# An antibody Fv on the helical surface of a DnaD domain protein

The surface covered on this bacterial DnaD domain protein was mostly helical. The antibody's heavy chain lay over a nonpolar patch flanked by polar side chains, while the light chain faced a lysine-rich region. All structures and effects described here were computed, and none was measured.

Target sequence: MSHIFKYISNNLEMIQSPIKVQQLEYILNDFKDNKLDIVTVATDYCKENNKGINYLIKVLENWNKEGVDTKDK

Starting Fv: VH: EVQLVESGPSLVKPSQTLSLTCSVTGDSITNNAWNWIRKFPGNKLEFMGYIFYDGTTFYKPSLKSRISITRDTSKNQYFLQLNSVTAEDTATYYCARRDPTRRPLLNRMDYWGQGTSVTVSS VL: DIQMTQTTSSLSASLGDGITISCRASQDIYDDLNWYQQKPDGTVKLLIYYANNLHSGVPSRFSGSGSGTDYSLTISNLEQEDIATYFCQQGFDDYLTFGGGTKLEIK

Numbering runs sequentially along each chain. Antibody residues are marked heavy or light, and all others belong to the target. Each candidate was built from and compared with the reference, the best design up to that point.

## Light Y50R

Upon light Y50R, the complex was predicted to form about as readily. Light Tyr50, in CDR-L2, had only grazed Lys58. The arginine brought a positive charge near Lys58 and Lys65, seemingly at little net cost. The starting design remained the reference.

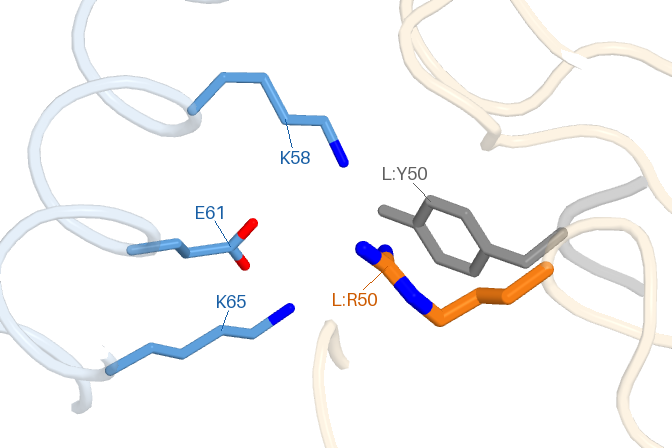
Light Y50R with Lys58, Glu61 and Lys65, showing the old side chain in gray, the new in orange and target residues in blue. In every panel, a dashed line is a polar contact in that particular model; the text goes by what most predictions agree on, which may be fewer bonds.

## Heavy Y50N

Predicted engagement of the target by the heavy Y50N variant waned sharply. Heavy Tyr50, in CDR-H2, had rested against Pro18 and Ile19 while hydrogen-bonding to Ser17 and the Ile19 backbone. With asparagine, no reliable binding arrangement emerged, perhaps because the short amide offered neither the ring's surface nor its reach. Tyrosine stayed.

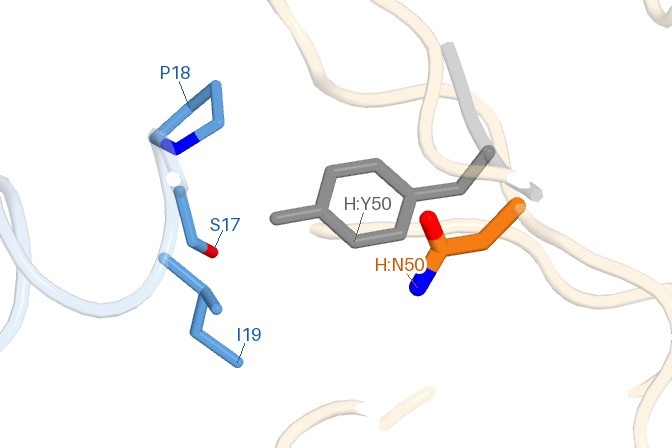
Heavy Y50N beside Ser17, Pro18 and Ile19.

## Heavy Y50Q

Due to heavy Y50Q, the modelled interaction was severely undermined, and again the Fv could not be placed with confidence. Glutamine is longer than asparagine, but a flexible amide apparently could not replace a ring that both covered Pro18 and Ile19 and positioned a hydroxyl. The change was dropped.

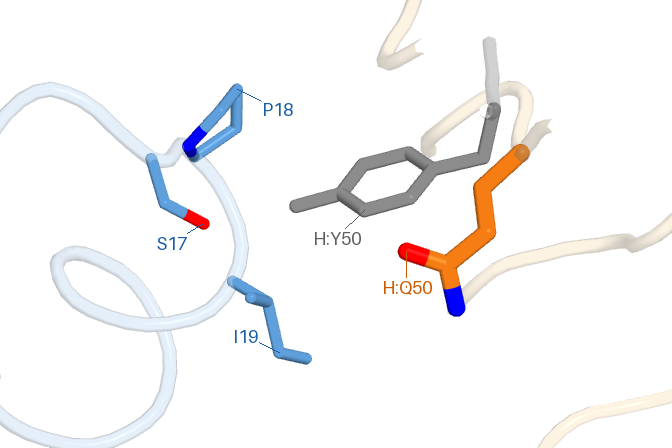
Heavy Y50Q beside Ser17, Pro18 and Ile19.

## Heavy Y53K/P100I

The predicted interaction between the target and the heavy Y53K/P100I variant benefited. In CDR-H2, heavy Lys53 hydrogen-bonded to Gln22, which the tyrosine had only brushed. In CDR-H3, where proline had lacked a steady contact, heavy Ile100 leaned on Ile19 and made a backbone hydrogen bond to Gln22.

Heavy Arg103 and heavy Leu105 also gained contacts with Tyr26, and heavy Thr56 reached Pro18. A donor for the glutamine and more nonpolar cover could each have helped, but their shares could not be separated. The pair entered the reference.

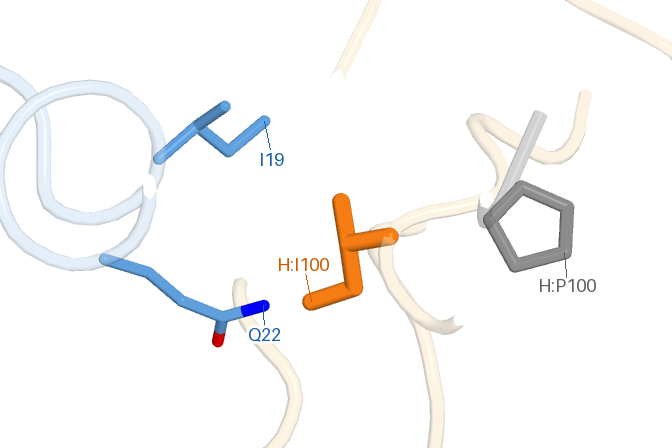
Heavy P100I with Ile19 and Gln22.

## Heavy A33L

For heavy A33L, the computed change in binding was a decrease. This CDR-H1 position touched Ile19 with either side chain, but with leucine, heavy Thr56 left Pro18 and the backbone hydrogen bonds from CDR-H3 to Gln22 and Gln23 disappeared. The added bulk probably crowded a closely fitted site, and alanine was retained.

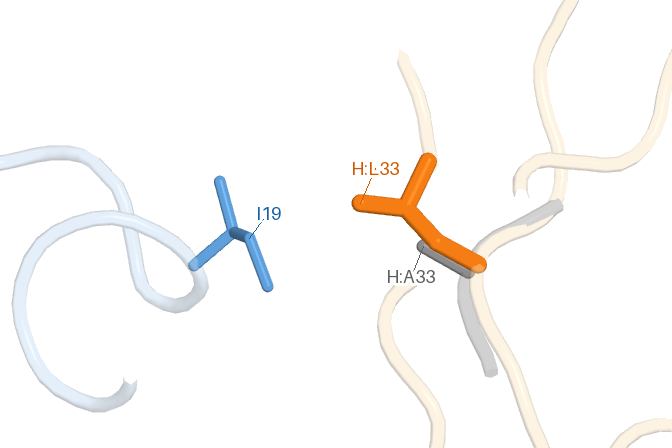
Heavy A33L next to Ile19.

## Heavy F52R/I100Y

Heavy F52R/I100Y was expected to weaken binding greatly. Heavy Phe52, in CDR-H2, had covered Pro18, Ile19 and Gln22, with heavy Ile100 also meeting the latter two. The candidate yielded no dependable model of the complex. A charge on the nonpolar patch or a bulky ring in CDR-H3 could have been responsible, and neither change was kept.

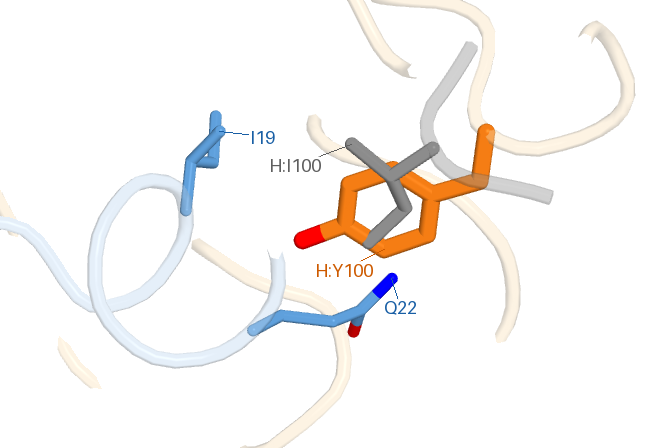
Heavy I100Y laid onto the reference's pose, with Ile19 and Gln22.

## Heavy F52V/F58M

Upon heavy F52V/F58M, the complex was predicted to form less readily. Heavy Val52 held Pro18 but no longer reached Ile19 or Gln22. Heavy Met58, also in CDR-H2, met Pro18 instead of Gln16 and Ser17, and heavy Lys53 lost its bond to Gln22. The two broad rings seemed to cover this stretch better than their replacements, so both stayed.

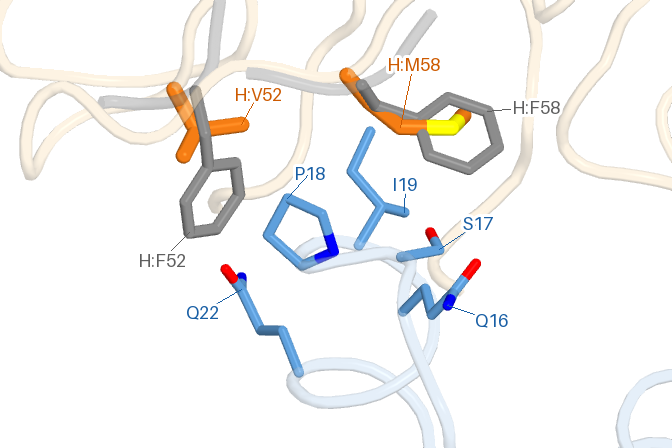
Heavy F52V/F58M with Gln16, Ser17, Pro18, Ile19 and Gln22.

## Light Y30N

Modelled engagement by the light Y30N variant waned. Light Tyr30, in CDR-L1, had lain against Tyr55 and Lys58, whereas asparagine reached only the lysine. Light Phe92 also lost Lys58, and light Asp93 its hydrogen bond to Asn54. The ring may have supported a cluster of neighboring contacts, and it was retained.

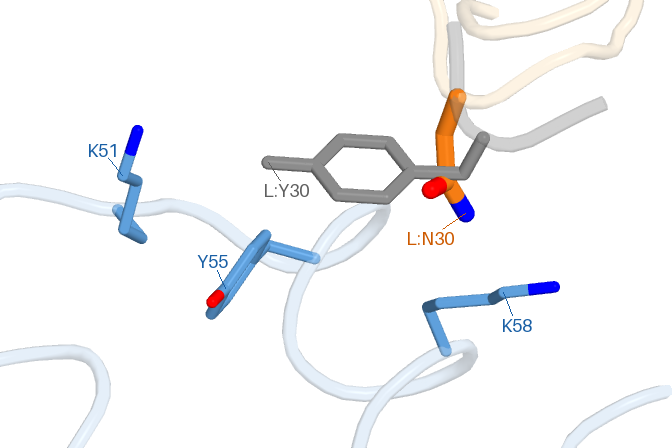
Light Y30N with Lys51, Tyr55 and Lys58.

## Light Y50R/G91S

Due to light Y50R/G91S, the predicted interaction was reinforced. The contacts did not explain why. Light Arg50 sat near the like charge of Lys58, and light Ser91, in CDR-L3, skimmed Lys20 just as glycine had. Hydrogen bonds from heavy Leu105 to Gln23 and from light Asp93 to Asn54 were lost.

Light Y50R alone had been neutral, which hinted at a role for serine, possibly in steadying the loop. That comparison, however, had used an earlier heavy chain, and serine was never tried alone. Both changes joined the reference.

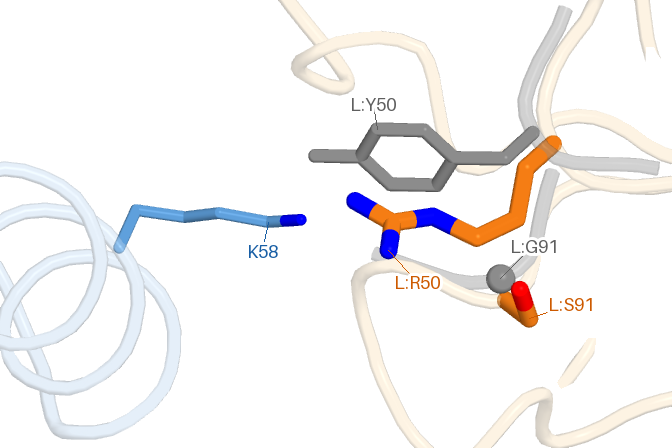
Light Y50R/G91S with Lys58.

## Light F92R

The computed interaction with the light F92R variant suffered. Light Phe92, in CDR-L3, had spanned Asn54, Tyr55 and Lys58. Arginine kept the backbone bond to Lys20 and added one to Asn54, but gave up Tyr55 and Lys58, while the salt bridge from light Asp32 to Lys58 broke.

Hydrogen bonds gained elsewhere did not compensate. A cation among lysines was presumably a poor exchange for an aromatic face, and phenylalanine stayed.

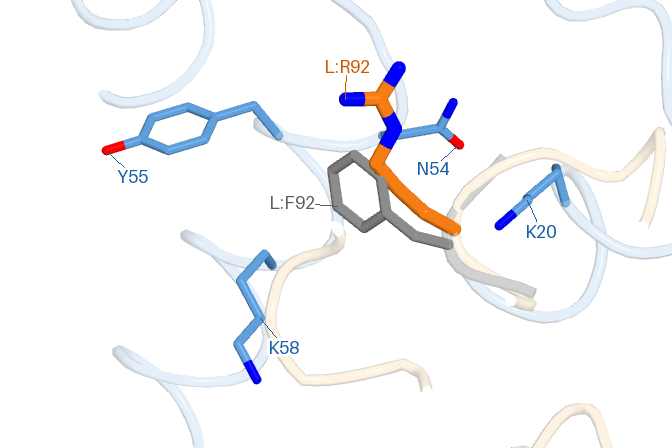
Light F92R with Lys20, Asn54, Tyr55 and Lys58.

## Heavy R98T

For heavy R98T, the predicted change in binding was an increase. Both side chains touched Ile19 from CDR-H3, but the surroundings shifted. Heavy Phe58 gained Pro18, and heavy Leu105 regained its backbone bond to Gln23. Heavy Ile100 left Ile19 and moved its backbone bond from Gln22 to Tyr26, while heavy Phe52 lost Gln22.

A compact, uncharged residue plausibly suited the nonpolar Ile19 better than a long cation. This candidate became the reference.

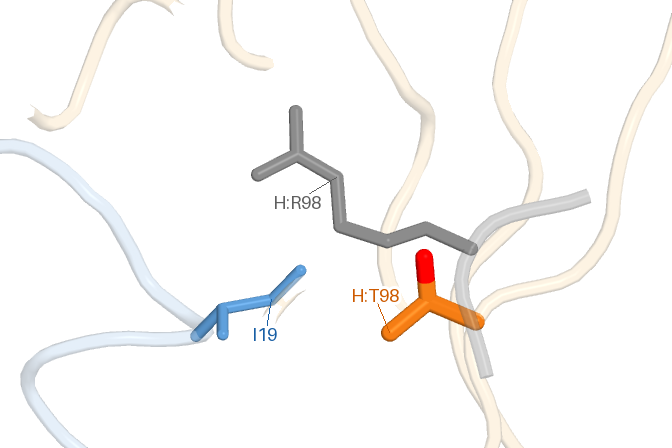
Heavy R98T next to Ile19.

## Heavy L105M/N107D

Heavy L105M/N107D was expected to leave binding essentially unchanged. In CDR-H3, methionine preserved the leucine's contacts with Gln22, Gln23 and Tyr26 and added Ile19, while aspartate touched Ile19 as asparagine had. The similar shapes may explain the tolerance, although opposing effects could have cancelled. The reference stood.

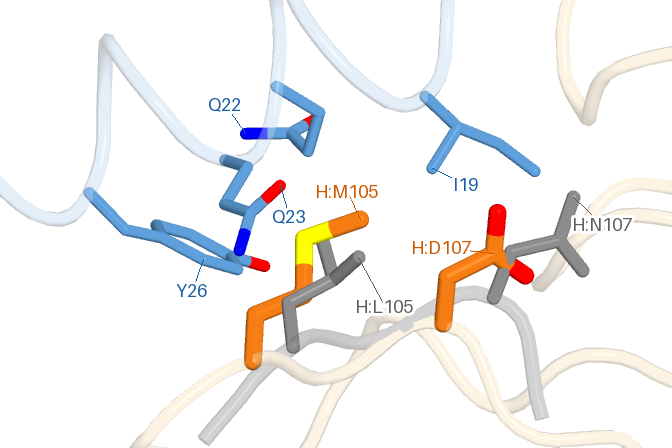
Heavy L105M/N107D with Ile19, Gln22, Gln23 and Tyr26.

## Heavy F52N/I100P

Upon heavy F52N/I100P, the modelled complex formed less readily. Heavy Asn52 kept Pro18 and hydrogen-bonded to Gln22 but lost Ile19. The restored heavy Pro100 touched Ile19, with a backbone bond to Gln23 replacing that to Tyr26.

Despite other new CDR-H3 contacts, heavy Lys53 and heavy Leu105 released Gln22, and heavy Thr98 left Ile19. Loss of the ring was a plausible cause, though not an isolated one. The pair was discarded.

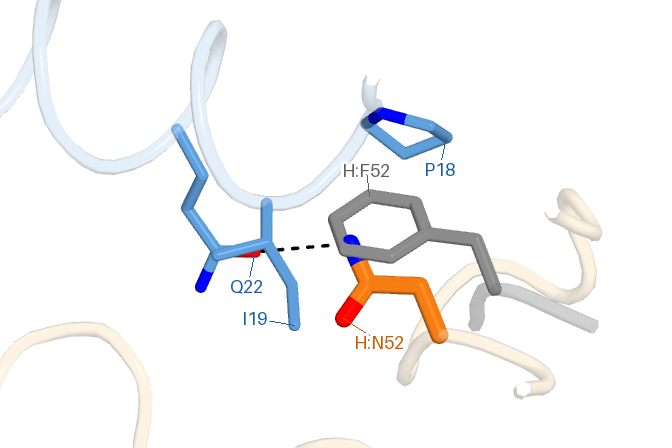
Heavy F52N with Pro18, Ile19 and Gln22.

## Heavy I100M with light D32G

Predicted engagement by the heavy I100M/light D32G variant waned. Heavy Met100 lay against Ile19 and Gln22 but lacked the isoleucine's backbone bond to Tyr26. In CDR-L1, glycine erased the salt bridge from light Asp32 to Lys58 and offered no lasting contact in return.

Losing that charge pair probably mattered, although heavy Phe58 also slipped off Pro18 and heavy Thr98 off Ile19. Neither change was adopted.

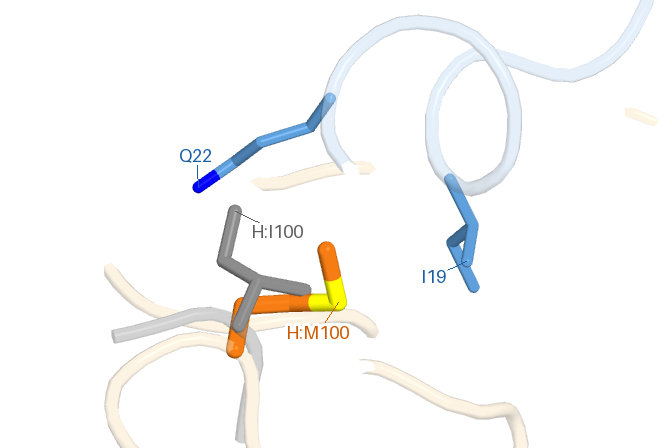
Heavy I100M with Ile19 and Gln22.

## Heavy Y50P/T101A

Due to heavy Y50P/T101A, the computed interaction was undermined. Heavy Pro50 kept none of the tyrosine's hold on Ser17, Pro18 and Ile19, whereas heavy Ala101, in CDR-H3, grazed Tyr26 as threonine had. Heavy Ala33 and heavy Thr98 lost Ile19, though light Asp94 gained contacts with Ser17, Ile19 and Lys20.

The missing tyrosine was the likelier cause, but why this candidate fell less far than the amide variants was unclear. The reference was kept.

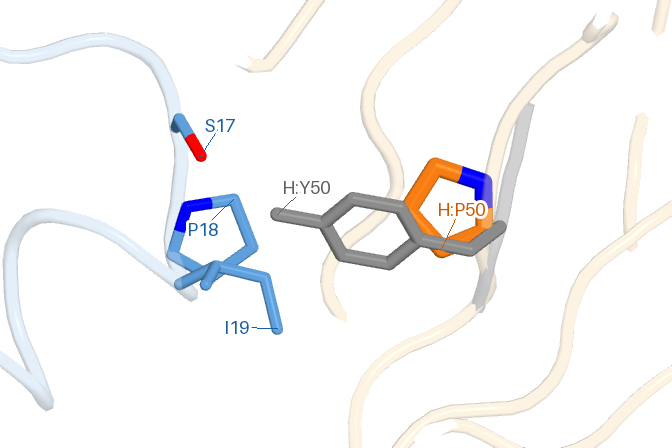
Heavy Y50P beside Ser17, Pro18 and Ile19.

## The resulting design and what the target favored

The best design combined heavy Y53K/R98T/P100I with light Y50R/G91S and was predicted to bind far better than the start. In its confidently modelled interface, light Arg50 formed a salt bridge with Glu61, which may have offset its nearness to Lys58 and Lys65.

Final Fv: VH: EVQLVESGPSLVKPSQTLSLTCSVTGDSITNNAWNWIRKFPGNKLEFMGYIFKDGTTFYKPSLKSRISITRDTSKNQYFLQLNSVTAEDTATYYCARTDITRRPLLNRMDYWGQGTSVTVSS VL: DIQMTQTTSSLSASLGDGITISCRASQDIYDDLNWYQQKPDGTVKLLIYRANNLHSGVPSRFSGSGSGTDYSLTISNLEQEDIATYFCQQSFDDYLTFGGGTKLEIK

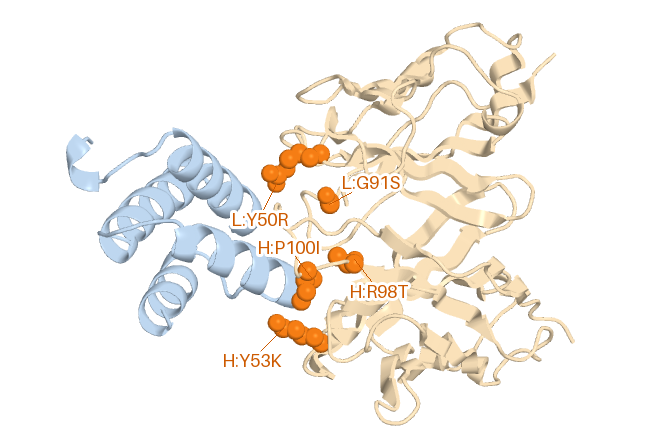
The whole complex, with the target in pale blue, the binder in pale orange and side chains that differ from the start as orange spheres.

Around Ser17, Pro18 and Ile19, the predictions favored aromatic cover. Heavy Tyr50 supplied both a ring and hydrogen bonds, and every candidate replacing heavy Phe52 or heavy Phe58 fared worse, though always with a second change. Close to Ile19, they favored a small residue at heavy 33 and a compact, uncharged one at heavy 98.

Along Gln22, Gln23 and Tyr26, they favored a donor at heavy 53 together with isoleucine at heavy 100, and accepted leucine or methionine at heavy 105. Heavy Arg103 paired with Asp30, although its contribution went untested. Around Tyr55 and Lys58, they favored rings at light 30 and 92, probably an acid at light 32, and light Arg50 together with light Ser91.

The changes to avoid were those that crowded Ile19, removed the Lys58 salt bridge, or traded these aromatic faces for small, polar or charged side chains, even when new hydrogen bonds appeared.